The binder covered a largely β-stranded surface of the ChsH2 C-terminal OB-fold domain-containing protein from Pseudomonadota, where an exposed strand edge lay beside a patch of aromatic and aliphatic side chains. All structures and binding effects described here came from computation rather than measurement.

Target sequence: MNPLPSLWGADSPSRLLGSRHIATGELVFPALPGHSPLADQYQVESLAGEGELYSFTIIHPSAKSGINPFALGYLDLEGPVRLFGRLTGGERPLIGGRYRIVADADYGYVFEALEVRP

Starting minibinder, 70 residues: GPPDDFIVEYASKKKPLRRVTLPGKPSPELLARFEEIPAAERARVRQYFGPENSDAYWYAALFAVLEILR

Predicted starting complex, target first:
Amino acid sequence: MNPLPSLWGADSPSRLLGSRHIATGELVFPALPGHSPLADQYQVESLAGEGELYSFTIIHPSAKSGINPFALGYLDLEGPVRLFGRLTGGERPLIGGRYRIVADADYGYVFEALEVRP
Amino acid sequence: GPPDDFIVEYASKKKPLRRVTLPGKPSPELLARFEEIPAAERARVRQYFGPENSDAYWYAALFAVLEILR
Repeated sequence: MNPLPSLWGADSPSRLLGSRHIATGELVFPALPGHSPLADQYQVESLAGEGELYSFTIIHPSAKSGINPFALGYLDLEGPVRLFGRLTGGERPLIGGRYRIVADADYGYVFEALEVRP
Repeated sequence: GPPDDFIVEYASKKKPLRRVTLPGKPSPELLARFEEIPAAERARVRQYFGPENSDAYWYAALFAVLEILR
């Protein structure tokens, strides 16, 4: 199985794709595949390119592993829709901070902090 | 010897920062609790780790999701 299926629209600049339920307005990520039995109930749309951090998780592997700590989080986009993703950049995550969504060869997408410290 | 424990820190807008130590090898009971997470959410988390490359850290991510969603 391809571990990194295309999540991105074809536009430039590209955006992640979600599916909006036509009747209710619910927005989900990732977009439903075209073969989904529910696909006719939703319309694919581009998601916002940035959002606000709702939560973070920092995993500290054992020293023996040789793996550095890494962070994951939930990012709230307008829509509304909440995305789970990896936080990049090495800085401590900031609840309520602004993060942009950037493409990543290994993970499909990652969240990168937008705000430069004052 | 057994796999080393590791530390998970987590917080959200609704929950204060917590730090927990997780065993390096999850119990069967903990693995079964992952069904409390909606299947779509579990699939989304899995995309970041692959099925085999990061089993220890994948399960830690799922544990943190359980704690944040509660």

The binder's first strand and the following loop paired with the target's backbone at Tyr54, Phe56, Ile58 and His60. Its second and third helices covered the patch formed by target Phe70, Leu72, Tyr74 and Phe84. Each candidate was made from, and compared with, the best design so far, here called the working design.

Under K13E, the predicted interaction with the target was essentially unaffected. Binder Lys13, in the loop after the first strand, had formed a salt bridge with target Glu52, and glutamate put like charges together instead. The backbone hydrogen bond to target Tyr54 and the packing against Tyr54 and Ile95 survived, suggesting that the charge pair contributed little. Lysine was retained.

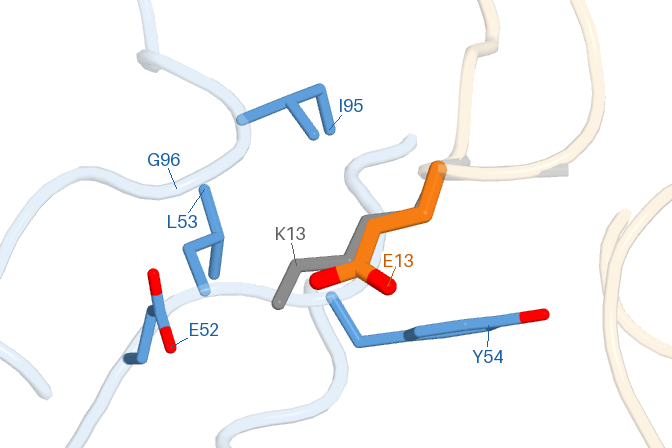
K13E beside target Glu52, Tyr54 and Ile95, with the old side chain gray, the new one orange and target residues blue. Throughout, dashed lines are the polar contacts of just the one model drawn; a bond that most other predictions lack is treated as absent in the text.

With I7A, the binder was predicted to bind much like the working design. In the first strand, alanine kept both the backbone hydrogen bond and the packing that Ile7 had made with target His60. The larger, branched side chain therefore appeared dispensable, but the substitution was not adopted.

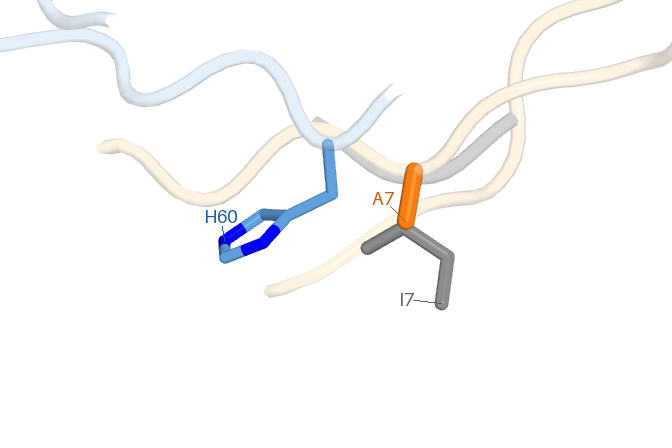
I7A beside target His60.

K13P left the modelled hold on the target about as it was. Proline, which has no amide hydrogen, lost the backbone hydrogen bond to target Tyr54 as well as the Glu52 salt bridge, though it still lay against Tyr54 and Ile95. Binder Ser12 and Val65 also lost packing. The contacts did not explain why these losses were tolerated, and Lys13 again stayed.

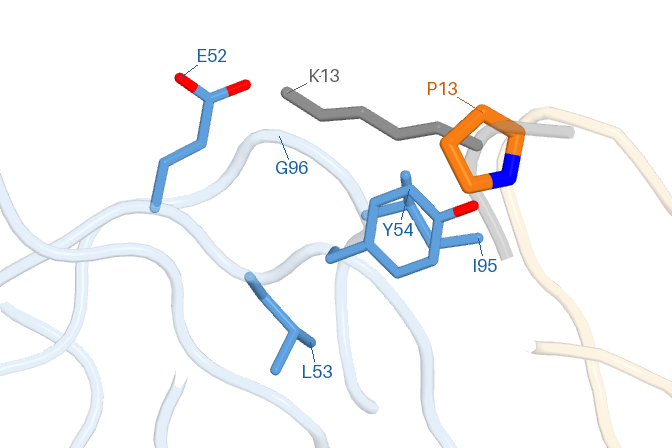
K13P with target Glu52, Tyr54 and Ile95.

The computed binding of Y57P roughly paralleled that of the working design. Binder Tyr57, in the third helix, had rested on target Pro61, Ile67 and Phe70, whereas proline only grazed target Ile59. The aromatic ring apparently gave little net benefit despite its reach. The working design was unchanged.

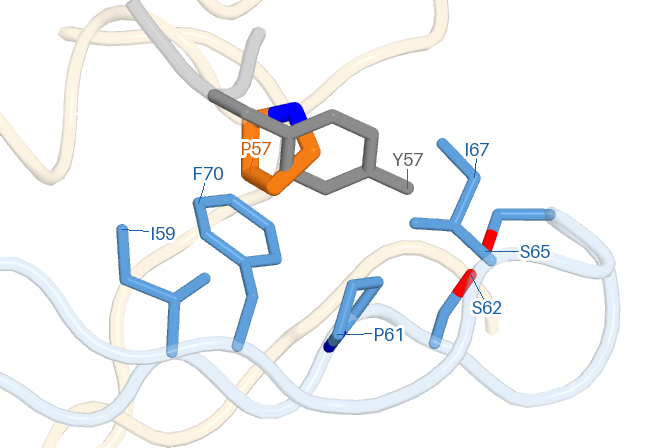
Y57P with target Ile59, Pro61, Ile67 and Phe70.

L69R seemed to help predicted binding. Binder Leu69, in the third helix, had scarcely reached target Tyr74. Arginine packed against that ring and made a backbone hydrogen bond with target Arg82. Further backbone hydrogen bonds appeared from binder Glu9 to target Thr57 and from binder Ile68 to target Ser55. Arginine's long chain and flat, charged tip suit an aromatic neighbour, which may have seated the helix better. L69R was carried forward.

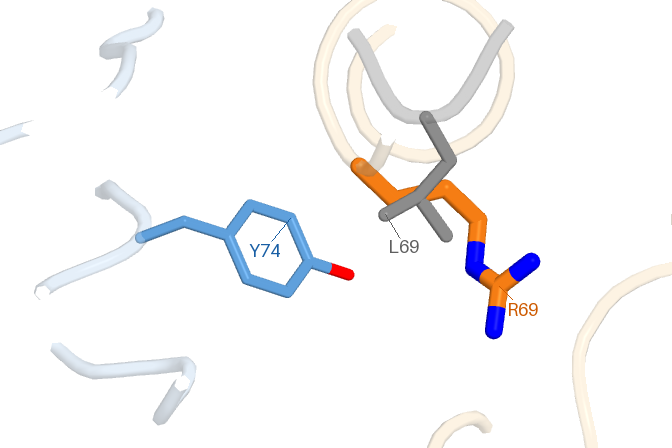
L69R near target Tyr74, with the old binder laid onto the new pose.

The expected affinity of R70F was lower than that of the working design. The binder's terminal Arg70 had made a backbone hydrogen bond with target Tyr54, but phenylalanine found no lasting contact. The recently gained bonds to target Thr57 and Ser55 also disappeared, suggesting that the terminus influenced how the binder sat along the strand edge. Arg70 was kept.

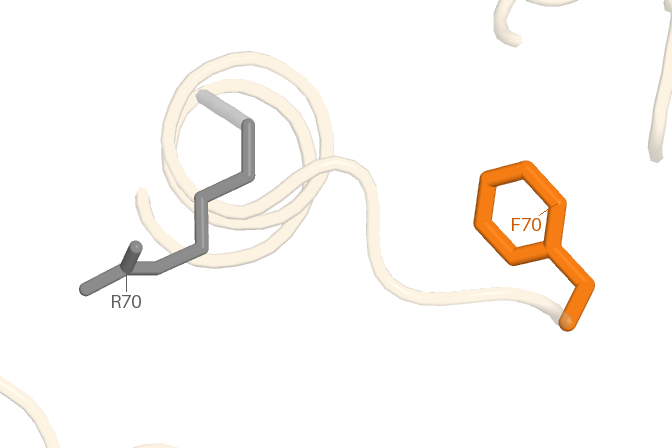
R70F, with the old binder laid onto the new pose.

Under V8Y, the modelled interaction was disfavoured. Valine and tyrosine at this first-strand position both packed against target Ile59, but with tyrosine, binder Ala60 lost its own contact with Ile59 and binder Arg69 lost its bond to target Arg82. The larger ring may have displaced the third helix, at a cost that new second-helix contacts did not repay. Val8 remained.

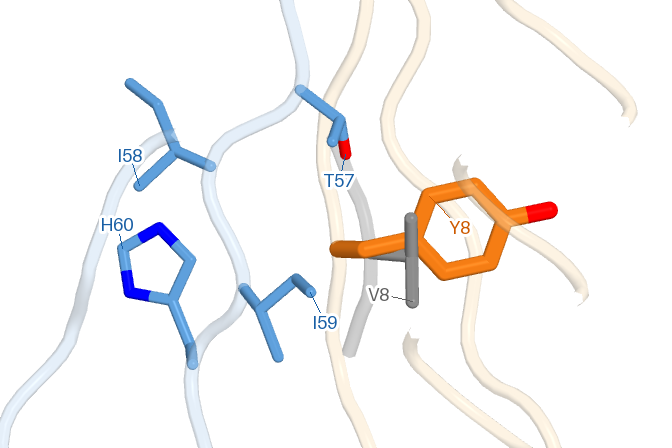
V8Y with target Thr57, Ile58, Ile59 and His60.

With R69E, the binder was predicted to bind more loosely. Glutamate made no stable contact, forfeiting arginine's packing on target Tyr74 and its bond to Arg82, and the backbone bonds to target Thr57 and Ser55 were lost too. Since neither leucine nor glutamate engaged this site well, arginine's advantage probably lay in its reach and guanidinium group rather than in polarity alone. Arg69 stayed.

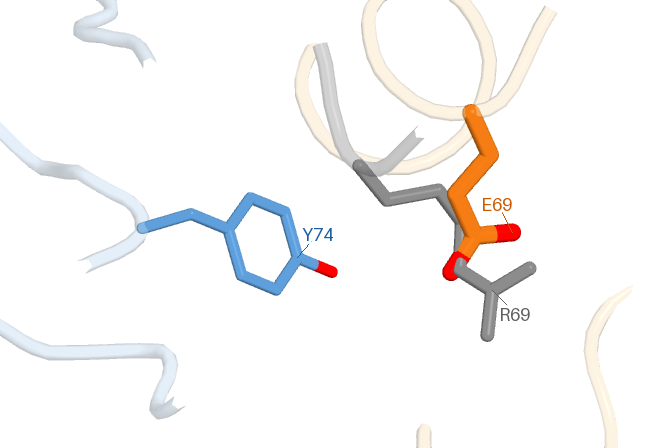
R69E near target Tyr74.

F6L+Y57E left the computed hold on the target tighter. In the first strand, binder Leu6 kept phenylalanine's contact with target Pro61 but not with Ile59. In the third helix, Glu57 packed against target Ile59, Pro61 and Phe70, where tyrosine had been touching Pro61 and Ile67. Removing both rings may have let strand and helix share this surface more comfortably, although neither substitution was tested alone. Both entered the working design.

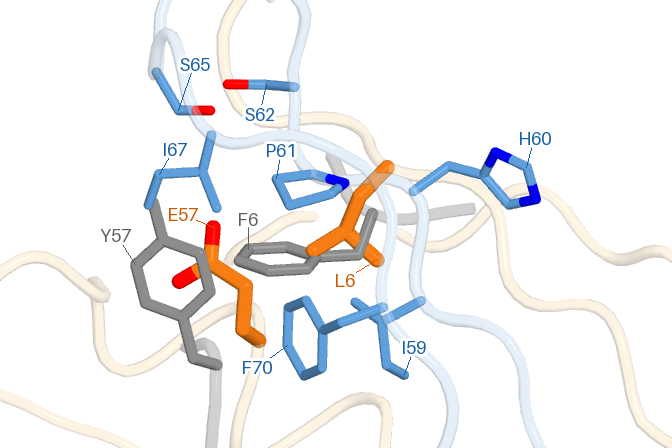
F6L+Y57E with target Ile59, Pro61, Ile67 and Phe70.

In predicted binding, E57R underperformed the working design. Arginine kept the contact with target Phe70 and hydrogen-bonded to Tyr107, but gave up Ile59 and Pro61, while contacts elsewhere shifted in both directions. Because proline had earlier been tolerated here with almost no contact, lost packing was unlikely to be the whole cause, and arginine's length or positive charge may have mattered. Glu57 was retained.

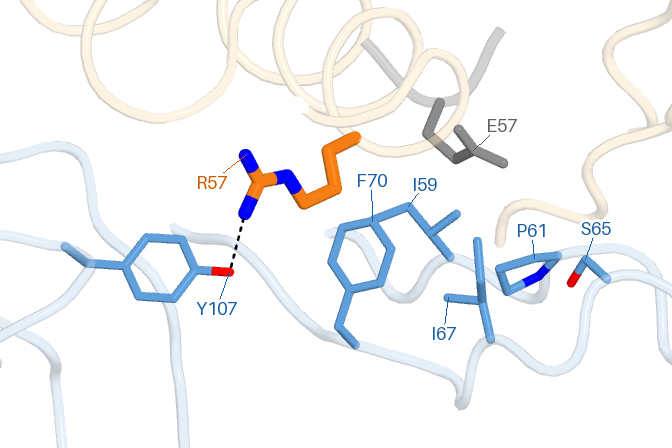
E57R with target Ile59, Pro61, Phe70 and Tyr107.

A64Q seemed to hurt modelled binding severely. Binder Ala64, in the third helix, lay against target Thr57, as did the glutamine, and contacts were even gained elsewhere. The contacts thus did not explain the decline. One possibility was that the helix approached the target strand too closely to house a longer, polar side chain. Alanine was kept.

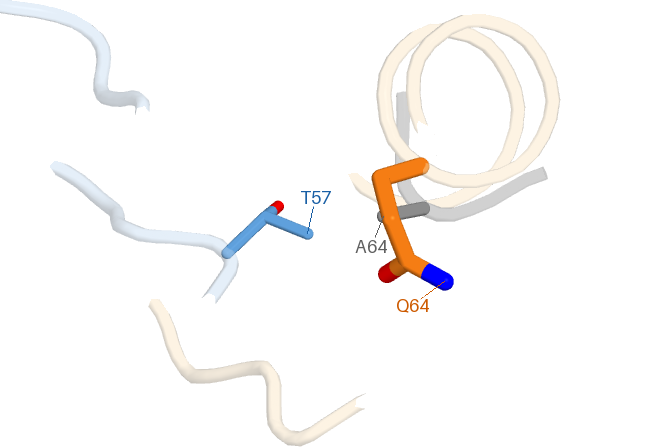
A64Q beside target Thr57.

The expected affinity of E41F+Q47F was far lower than that of the working design. In the second helix, binder Glu41 had hydrogen-bonded to target Tyr74, and binder Gln47 to the backbone of target Tyr107. The phenylalanines instead packed against target Phe84 and Leu4, respectively. Nonpolar contact apparently could not replace those bonds, though the cost could not be divided between the substitutions. Neither was adopted.

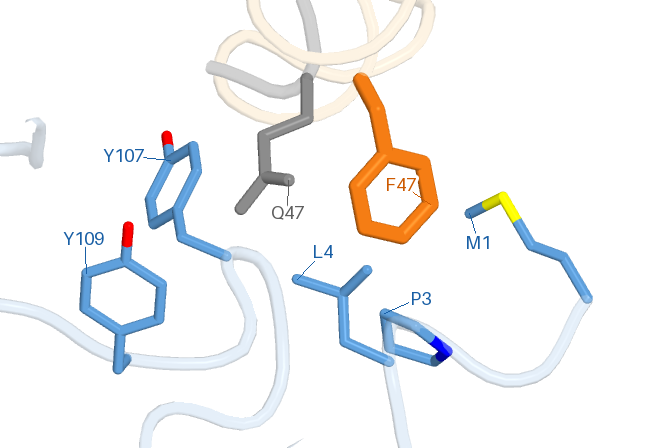
Q47F with target Leu4, Tyr107 and Tyr109.

Under E41W, the predicted interaction was strongly disfavoured. Like phenylalanine, tryptophan exchanged the hydrogen bond to target Tyr74 for packing on Phe84, and here binder Val45 also lost its contact with Phe84. An aromatic residue at binder position 41 was therefore enough for a large decline, plausibly through the missing bond, crowding or both. Glu41 remained.

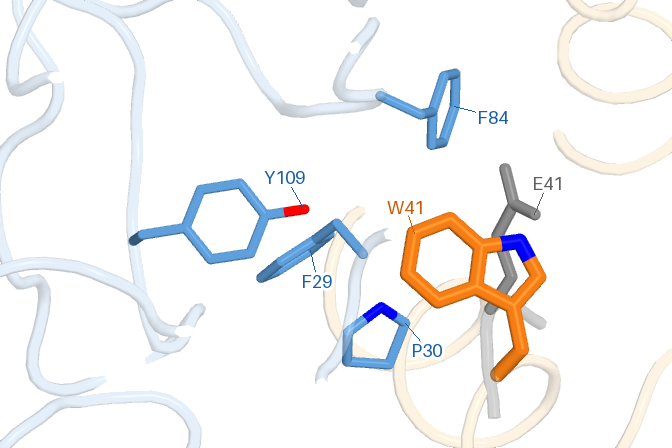
E41W with target Phe29, Pro30, Phe84 and Tyr109, the old binder laid onto the new pose.

With P3Q, the binder was computed to bind about as well as the working design. Proline and glutamine in the binder's amino-terminal loop both touched target Lys64, and other contacts were unchanged. This peripheral site seemed indifferent to the choice between a rigid ring and a flexible amide, and Pro3 stayed.

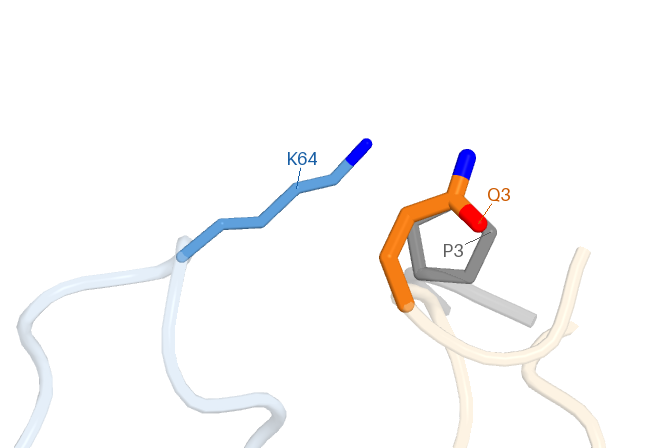
P3Q beside target Lys64.

Y48M left the modelled hold on the target tighter. Binder Tyr48, in the second helix, had lain against target Leu72, Phe84, Gly85, Arg86 and Tyr107. Methionine preserved this packing except that Tyr109 replaced Tyr107, and it added a backbone hydrogen bond with Arg86. Binder Arg44 also came to rest on target Phe29. The flexible, nonpolar side chain may have fitted this site better than a rigid ring. Y48M was carried forward.

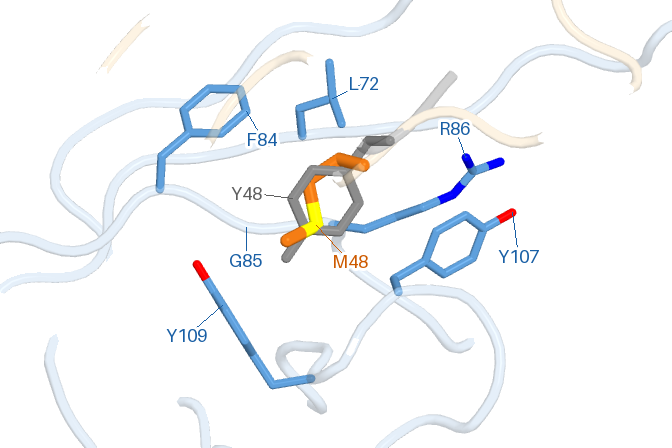
Y48M with target Leu72, Phe84, Gly85, Arg86, Tyr107 and Tyr109.

In computed binding, V45M+A61Y underperformed the working design. Binder Met45, in the second helix, touched target Phe84 as valine had. In the third helix, Tyr61 packed against target Ile59, where alanine had only brushed Ile59 and Leu72. Meanwhile binder Arg44, Met48 and Glu57 lost contact with target Phe29, Leu72 and Phe70, respectively. Added bulk at either position may have lifted the helices, and the pair was not kept.

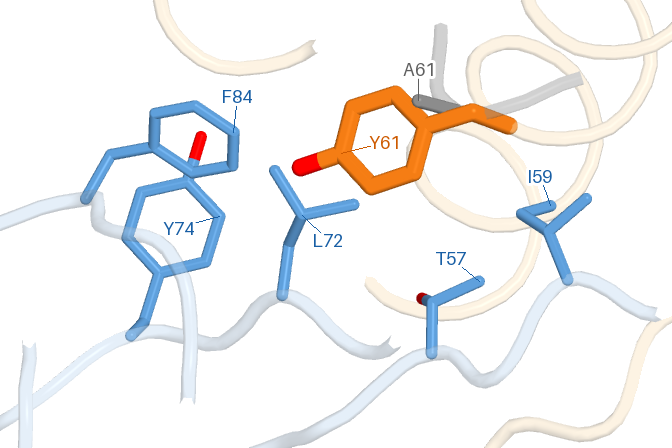
A61Y with target Thr57, Ile59, Leu72, Tyr74 and Phe84.

The best design overall carried F6L+Y48M+Y57E+L69R. It was predicted to bind far better than the starting design, and its interface was modelled with confidence.

Final sequence: GPPDDLIVEYASKKKPLRRVTLPGKPSPELLARFEEIPAAERARVRQMFGPENSDAEWYAALFAVLEIRR

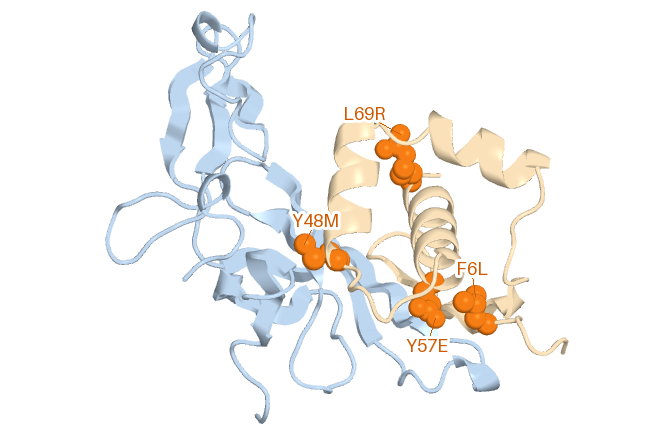
The whole final complex, with the target pale blue, the binder pale orange and the side chains changed by F6L+Y48M+Y57E+L69R as orange spheres.

Taken together, the predictions favoured a binder that paired its backbone with the target's strand edge through positions 7, 9 and 11, and covered the adjoining patch with nonpolar side chains at Val45, Met48, Phe49 and Val65. Flexible methionine was preferred to tyrosine at binder position 48, and Leu6 with Glu57 to the original aromatic pair. Polar residues mattered as well: binder Glu41 to hydrogen-bond with target Tyr74, Arg69 to lie against the same ring, and Arg70 to engage target Tyr54. Binder positions 3, 7 and 13 tolerated the substitutions tried.

The predictions argued most strongly against an aromatic residue at binder position 41 and glutamine in place of the small Ala64. They also disfavoured tyrosine at 8, arginine at 57, glutamate at 69, phenylalanine at 70, and enlarging positions 45 and 61 together. On this surface they favoured preserving hydrogen bonds and keeping closely packed side chains compact or flexible over adding aromatic bulk.